Fitting a nanobody to a Veillonella helix-turn-helix protein

The nanobody covered a mostly helical surface on its target, a DNA-binding helix-turn-helix protein from an unclassified Veillonella. A tryptophan, a valine and a cysteine formed a hydrophobic patch there, with several arginines nearby. Nobody measured binding, and all the structures and outcomes here were computed predictions.

Target sequence: MGTHLQSMESMPEYEEFCICLGRKIAWVRRCQGLSQKELSKRCGISPSYLAKIEGAKGSLGTSVQVLYLIAKTLQVDVATLVCHDEIDYQRVRMYKIKQRVMGYESNQLH

Starting nanobody: EVQLVESGGGLVQAGGSLRLSCAASGSISDDVVTGWYRQAPGKQRVVVASITDFGMTMYSNSVKGRFTISRDNAKNTVYLQMNSLKPEDTAVYYCWLTDDNDNRYWGQGTQVTVSS

Structure prediction before any mutation:
Amino acid sequence: MGTHLQSMESMPEYEEFCICLGRKIAWVRRCQGLSQKELSKRCGISPSYLAKIEGAKGSLGTSVQVLYLIAKTLQVDVATLVCHDEIDYQRVRMYKIKQRVMGYESNQLH
Amino acid sequence: EVQLVESGGGLVQAGGSLRLSCAASGSISDDVVTGWYRQAPGKQRVVVASITDFGMTMYSNSVKGRFTISRDNAKNTVYLQMNSLKPEDTAVYYCWLTDDNDNRYWGQGTQVTVSS
């Protein structure tokens, strides 16, 4: 209640939250040996929609209903997917750097 | 390209212990998931345990409390400590690694046999 109701500046930017969420989903999915196709089929969503969620394309969000279905399918609490700590956000910053480098290298090749 | 080398399998009496090792080499990215699956003859593979490079672990219900997965980042090695082994644990155990692009790699497998 207290801290996040009193200071919006302590919350991550929405883009960072979405990236962290998507990466957490991918990690939990991979830990269970599931492909995106397998998870999406079990959740009743398209593989392309799951890929967009995991990749956080353009701060793509998802509904609470879809998050619930993913968490239920992966047999974790929704909190496991949405509660992020400082280490999680450090990894998001590294991921963003890597994506920028890969995009630059792709443009340089053609 | 990632290469995985497993070791530590063998024959053990029920109630005994074994420790499997999986050494990874090659171009290993950040954000990898490493783990073990097992396959008994004529059955589908089943994931046993997995661990991320930052220490998050997951176990199948059949091994929780008996098996412990751990990693040594400096050696790029993942361990599976298997305690209280049962005949039902008899299988070929394969180490696998999934990179941040969902490419999967696995080793040749190591036989674990638990006699009653």
């Amino acid at each position: 209640m207290g801290t996040h109701l009193q200071s919006m500046e302590s919350m991550p930017e929405y883009e960072e939250f979405c990236i962290c969420l998507g990466r957490k989903i991918a990690w939990v999915r991979r830990c269970q040996g599931l492909s995106q196709k397998e998870l999406s089929k079990r959740c009743g969503i398209s593989p392309s929609y799951l890929a967009k969620i995991e990749g956080a394309k353009g701060s793509l969000g998802t509904s609470v209903q879809v998050l619930y279905l993913i968490a239920k399918t992966l047999q974790v609490d929704v909190a496991t997917l949405v509660c992020h700590d400082e280490i999680d956000y450090q990894r998001v910053r590294m991921y963003k750097i890597k994506q920028r480098v890969m995009g630059y290298e792709s443009n340089q090749l053609h | 390209e990632v290469q995985l080398v497993e070791s530590g399998g063998g024959l053990v009496q029920a109630g005994g212990s074994l420790r499997l090792s999986c050494a990874a080499s090659g171009s290993i990215s950040d954000d990898v998931v490493t783990g073990w699956y097992r396959q008994a003859p004529g059955k589908q593979r089943v994931v046993v345990a997995s661990i991320t490079d930052f220490g998050m672990t997951m176990y199948s219900n059949s091994v929780k409390g008996r098996f412990t997965i751990s990693r040594d980042n400096a050696k790029n090695t993942v361990y599976l400590q298997m305690n209280s082994l049962k005949p039902e644990d008899t299988a070929v155990y394969y180490c696998w690694l999934t990179d941040d692009n969902d490419n999967r790699y696995w080793g040749q497998g190591t036989q674990v046999t638990v006699s009653s």

I label the target's residues as such, and all others belong to the binder. At the start, V33, T52, F54, M56 and M58 covered the patch formed by target W27, V28 and C31, while the binder's D31, D53 and D102 paired with the arginines. Each candidate was made from the baseline, meaning the best design up to that point.

The first candidate was D31Y+D100N. In CDR1, D31 had formed salt bridges with target R23 and R91, and in CDR3, D100 had made a backbone hydrogen bond to target R30. The pair was likely a setback. Y31 found no stable partner, and N100 only grazed target R23, R30 and Y95. Removing negative charge beside arginines was a plausible cause, though neither change was tested alone.

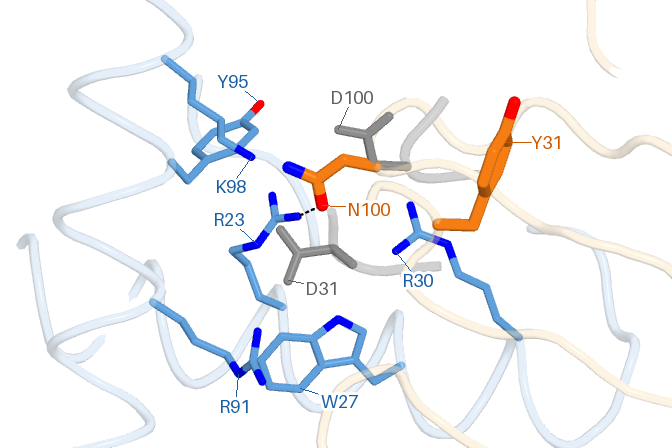
D31Y+D100N near target R23, R30 and R91, with old side chains in gray, new ones in orange and target residues in blue. Here and below, any dashes link polar atoms that lie close in one sampled model; a bond that most other predictions lack is treated as absent in the text.

D31W+R104T replaced the same aspartate along with R104, which had hydrogen-bonded to the backbone of target G33. Placed in the baseline, it shifted predicted binding very unfavorably. The binder could not be placed reliably, so I could only infer that it had needed those polar contacts.

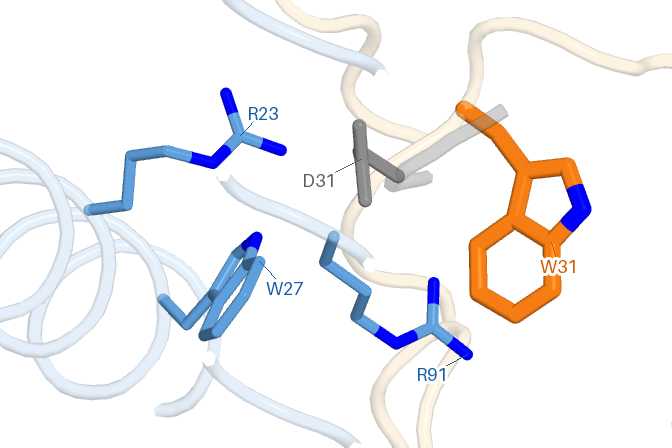
D31W laid onto the baseline's pose, beside target R23, W27 and R91.

In W96N+D102Q, the old tryptophan had lightly touched target R30 and C31, and the aspartate had bridged target R29 and R30. This variant was modelled as a worse binder than the baseline. N96 had no lasting contact, Q102 merely brushed target R29, S35 and Q36, and D100 lost its backbone bond. D102 had sat near the like charge of target E54, but its salt bridges may have outweighed that repulsion.

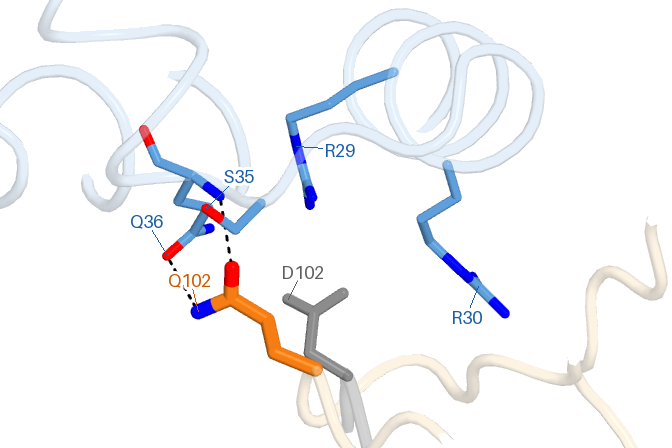
D102Q with target R29, R30, S35 and Q36.

D53W+R104S changed CDR2's salt bridge partner for target R91 and the arginine bonded to target G33. It sharply lowered predicted affinity. W53 lay against target R91, while S104 held nothing consistently. A ring can stack on arginine, but that apparently did not make up for the lost polar interactions.

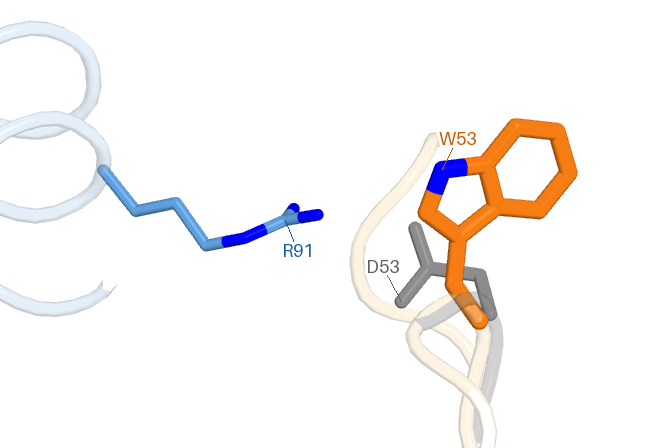
D53W beside target R91.

D31E+S50N+D102N altered two arginine-binding aspartates and S50, which had rested on target C31 and hydrogen-bonded to its backbone. With these changes made, recognition was expected to deteriorate badly. No dependable binding arrangement emerged, leaving no contacts to show which change was responsible.

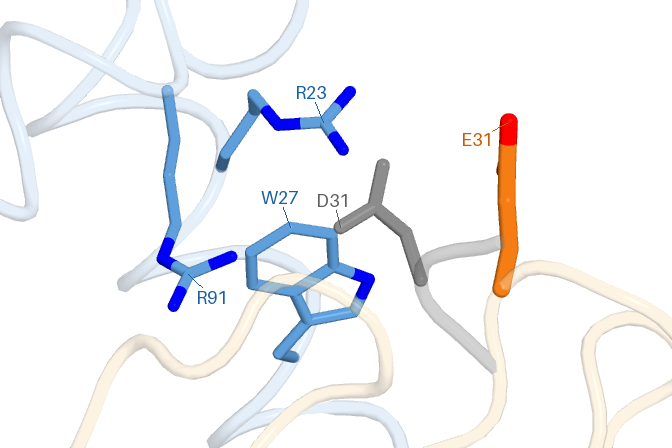
D31E with target R23, W27 and R91.

D31L+S50T+R104K involved the bridges to target R23 and R91 and the bonds to the backbone of target C31 and G33. It was likely a major setback, and the binder's position became uncertain. Leucine cannot form a salt bridge, and even the two conservative swaps could have disturbed hydrogen bond geometry.

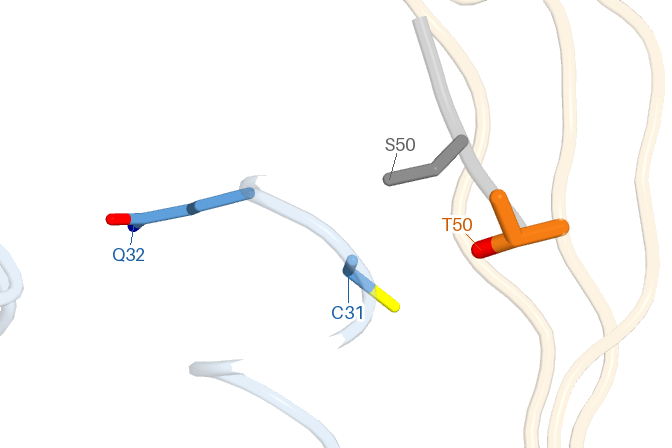
S50T beside target C31 and Q32.

D31L+T98V again replaced the partner of target R23 and R91, together with a threonine that had leaned on target R30. It shifted computed binding unfavorably. V98 still met target R30, but L31 had no regular partner, the binder moved, and D100 lost its backbone bond. As with tyrosine and tryptophan at 31, the missing charge was a reasonable suspect.

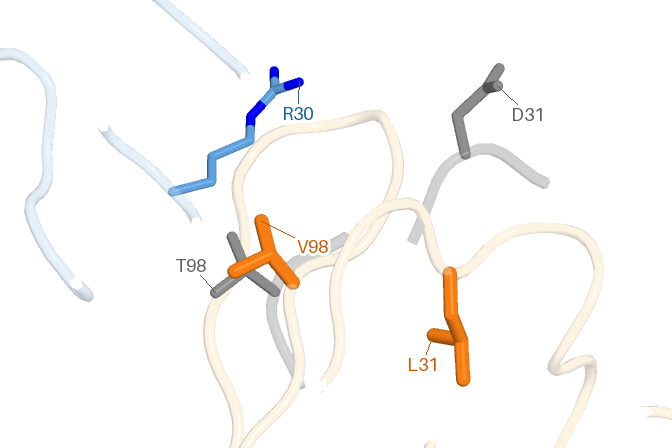
D31L+T98V near target R30, with the old binder laid onto the new pose.

Before D53S+W96F+D102N, the aspartates had paired with target R91, R29 and R30, and W96 had made only glancing contact. The variant was predicted to be a much worse binder than the baseline. It gave no trustworthy complex, perhaps because two acids facing a basic surface were neutralized at once.

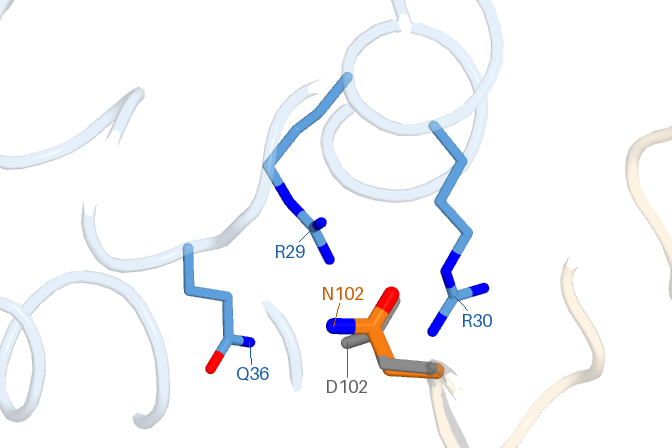
D102N laid onto the baseline's pose, with target R29, R30 and Q36.

T52D+D53G+F54S rewrote the stretch of CDR2 that had engaged target W27 and R91. Computed affinity fell far below the baseline's, and no clear docking position remained. Losing an aromatic ring and a salt bridge while putting a charge beside the target's tryptophan could all have contributed.

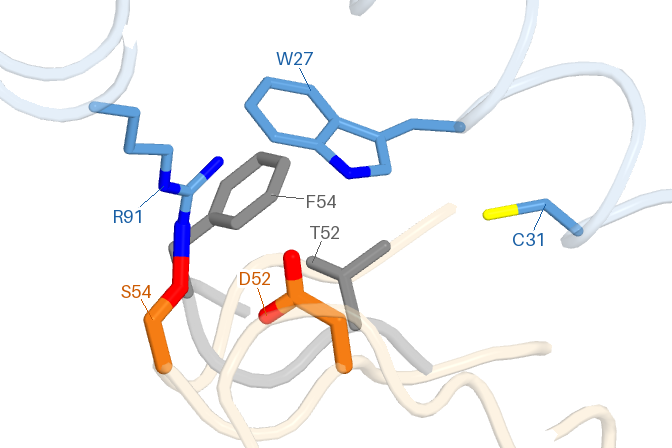
T52D+F54S with target W27, C31 and R91.

D31E+V32Y+D100E lengthened the acid bridging target R23 and R91 and the one with a backbone bond to target R30. V32 had had no consistent contact. With these changes, recognition was predicted to improve, and this candidate became the baseline. Both glutamates kept the earlier interactions and also lay against target W27, and E100 added a salt bridge to target K98. Y32 only skimmed target W27. The extra methylene in each acid probably supplied reach and packing surface without sacrificing charge, although the three changes were not separated.

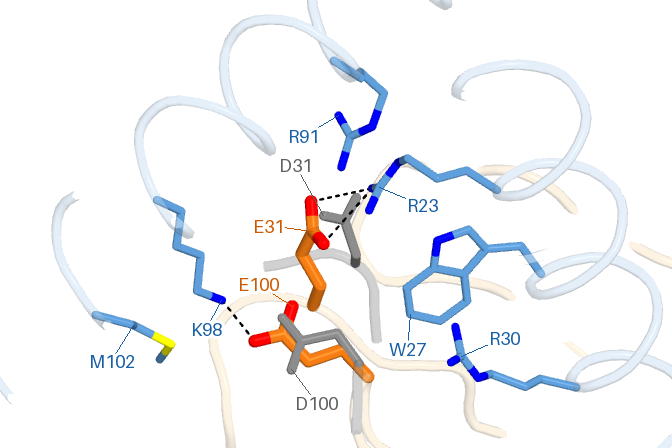
D31E+D100E with target R23, W27, R30, R91 and K98.

S50Y+F54L+D99F changed the serine on target C31, the ring against target W27 and R91, and an aspartate just touching target R30. It was likely a severe setback from the new baseline. The complex could not be modelled with confidence. Tyrosine may have been too big for the serine's place, but the other changes could also have mattered.

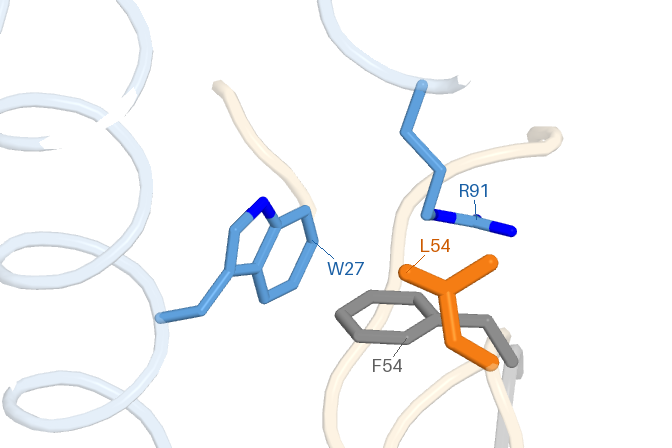
F54L laid onto the baseline's pose, beside target W27 and R91.

S29P+T34I changed two CDR1 residues that had made no sustained contact with the target. In the baseline, the pair shifted predicted binding favorably, and both changes were carried forward. Neither new residue engaged the target steadily, so contacts did not explain the gain. Proline restricts the backbone and isoleucine can improve internal packing, which made a better-supported loop one possibility.

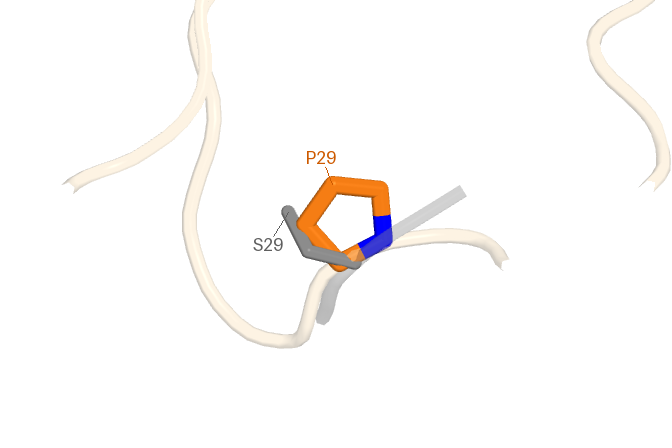
S29P, with no target residue close enough to be drawn.

In Y32S+V33L+D99G, the valine had nestled against target W27, R30 and C31, while Y32 and D99 had been marginal contacts. The variant was computed to be a far worse binder than the baseline and had no convincing placement. Leucine might have crowded the patch, or serine and glycine might have loosened the loops.

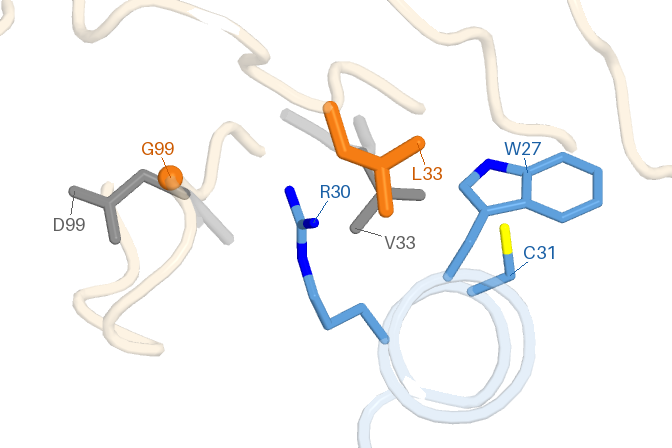
V33L+D99G with target W27, R30 and C31.

E31N+Y32F replaced the glutamate that had bridged target R23 and R91 and removed the hydroxyl from the ring skimming target W27. It greatly lowered expected affinity. N31 still rested on target W27 and F32 still grazed it, but the salt bridges were gone. That suggested packing at 31 was not enough without the charge.

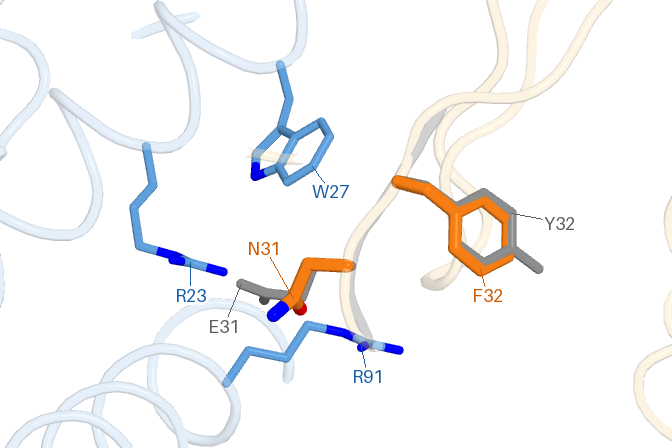
E31N+Y32F with target R23, W27 and R91.

Y32E+E100D put an acid in place of that lightly touching ring and shortened the residue contacting target W27, R30 and K98. Once these were made, modelled recognition deteriorated steeply. Both new residues made only faint contact. Despite new backbone bonds to target R30, the salt bridges from position 100 to target K98, E31 to target R91 and D102 to target R30 disappeared. Where the charges sat seemed to matter more than how many there were.

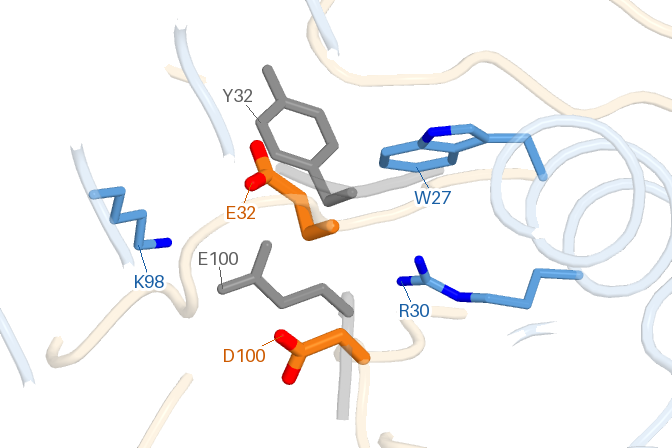
Y32E+E100D with target W27, R30 and K98.

Y32L+E100L+R104K changed the same two neighbors of target W27, plus the arginine bonded to target G33. It was likely a large setback. L100 kept just the backbone bond, L32 had no firm contact, and K104 scarcely reached target G33. E31 also lost target W27 and R91, and V33 lost target W27. Hydrophobic bulk appeared a poor substitute for an acid that could pair with target K98, though the other changes shared the suspicion.

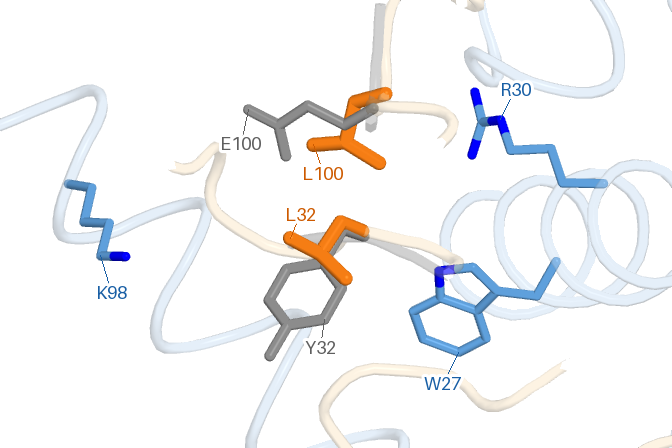
Y32L+E100L with target W27, R30 and K98.

E31D+R104E shortened the acid on target R23, W27 and R91 and reversed the charge beside target G33. It moved predicted binding strongly in the unfavorable direction. D31 bridged target R23 and R30 and hydrogen-bonded to target W27, but gave up target R91. E104 had no stable partner, and CDR3 traded packing for hydrogen bonds to target R30. Since aspartate at 31 had reached target R91 in the starting design, length alone seemed an incomplete explanation, and losing R104 may have unsettled CDR3.

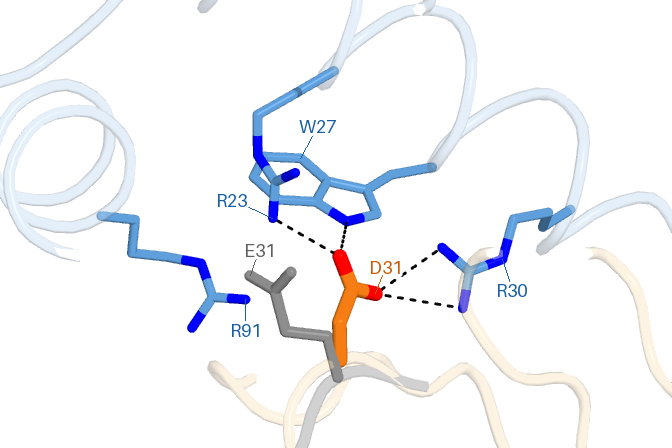
E31D with target R23, W27, R30 and R91.

V33T+F54L+T98I altered three residues that had together pressed against target W27, R30, C31 and R91. The variant was predicted to be a much poorer binder than the baseline, with no reliable orientation. Added polarity at 33, a lost ring at 54 or extra bulk at 98 could each have spoiled the fit.

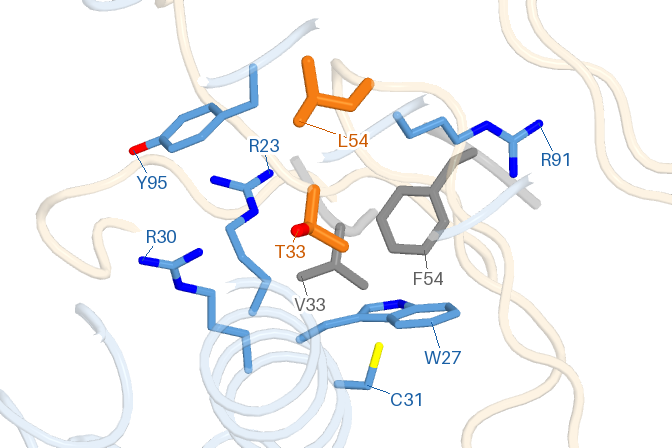
V33T+F54L with target W27, R30, C31 and R91.

P29S+Y32A+E100D replaced a proline with no steady contact, the ring brushing target W27, and the acid reaching target K98. It lowered computed affinity relative to the baseline. S29 and A32 held no partner, and D100 kept only the backbone bond to target R30. E31 again lost target W27 and R91, and V33 lost target W27, hinting that CDR1 and CDR3 positioned each other.

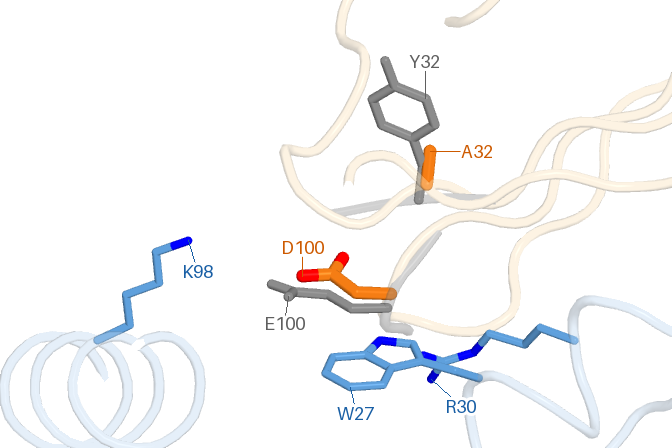
Y32A+E100D with target W27, R30 and K98.

The best design overall carried S29P+D31E+V32Y+T34I+D100E. It was predicted to bind better than the starting nanobody, with moderate confidence in the modelled interface.

Final nanobody: EVQLVESGGGLVQAGGSLRLSCAASGSIPDEYVIGWYRQAPGKQRVVVASITDFGMTMYSNSVKGRFTISRDNAKNTVYLQMNSLKPEDTAVYYCWLTDENDNRYWGQGTQVTVSS

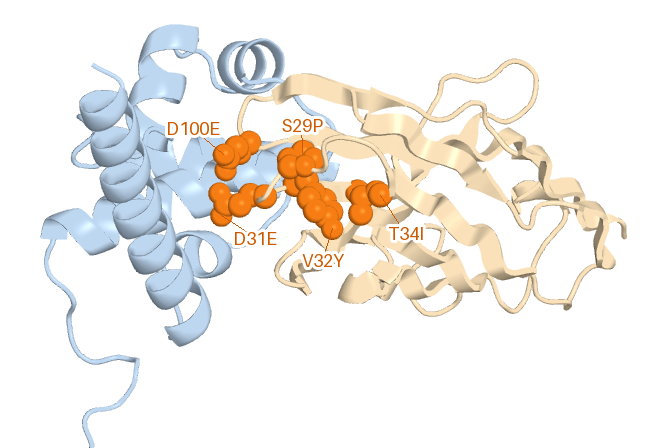
The whole final complex, with the target in pale blue, the binder in pale orange and side chains that differ from the start as orange spheres.

The predictions favored a binder with well-placed acids around a closely fitted hydrophobic center. In the best design, E31 paired with target R23 and R91, D53 with target R91, D102 with target R29 and R30, and both D30 and E100 with target K98. Glutamate suited 31 and 100, where it also lay against target W27. The center called for nonpolar side chains, with V33, F54, M56, M58 and W96 covering target W27, V28 and C31, and V47 and M58 meeting target Q32. A small S50 and a long R104 hydrogen-bonded to the target's backbone, while T98 rested on target R30. P29, Y32 and I34 accompanied the gains with little or no direct contact.

The predictions disfavored candidates that neutralized the interface acids, shortened E31 or E100, enlarged S50, or replaced V33, F54 or R104. Those changes always came in combinations, so the overall pattern was better supported than the verdict on any single residue.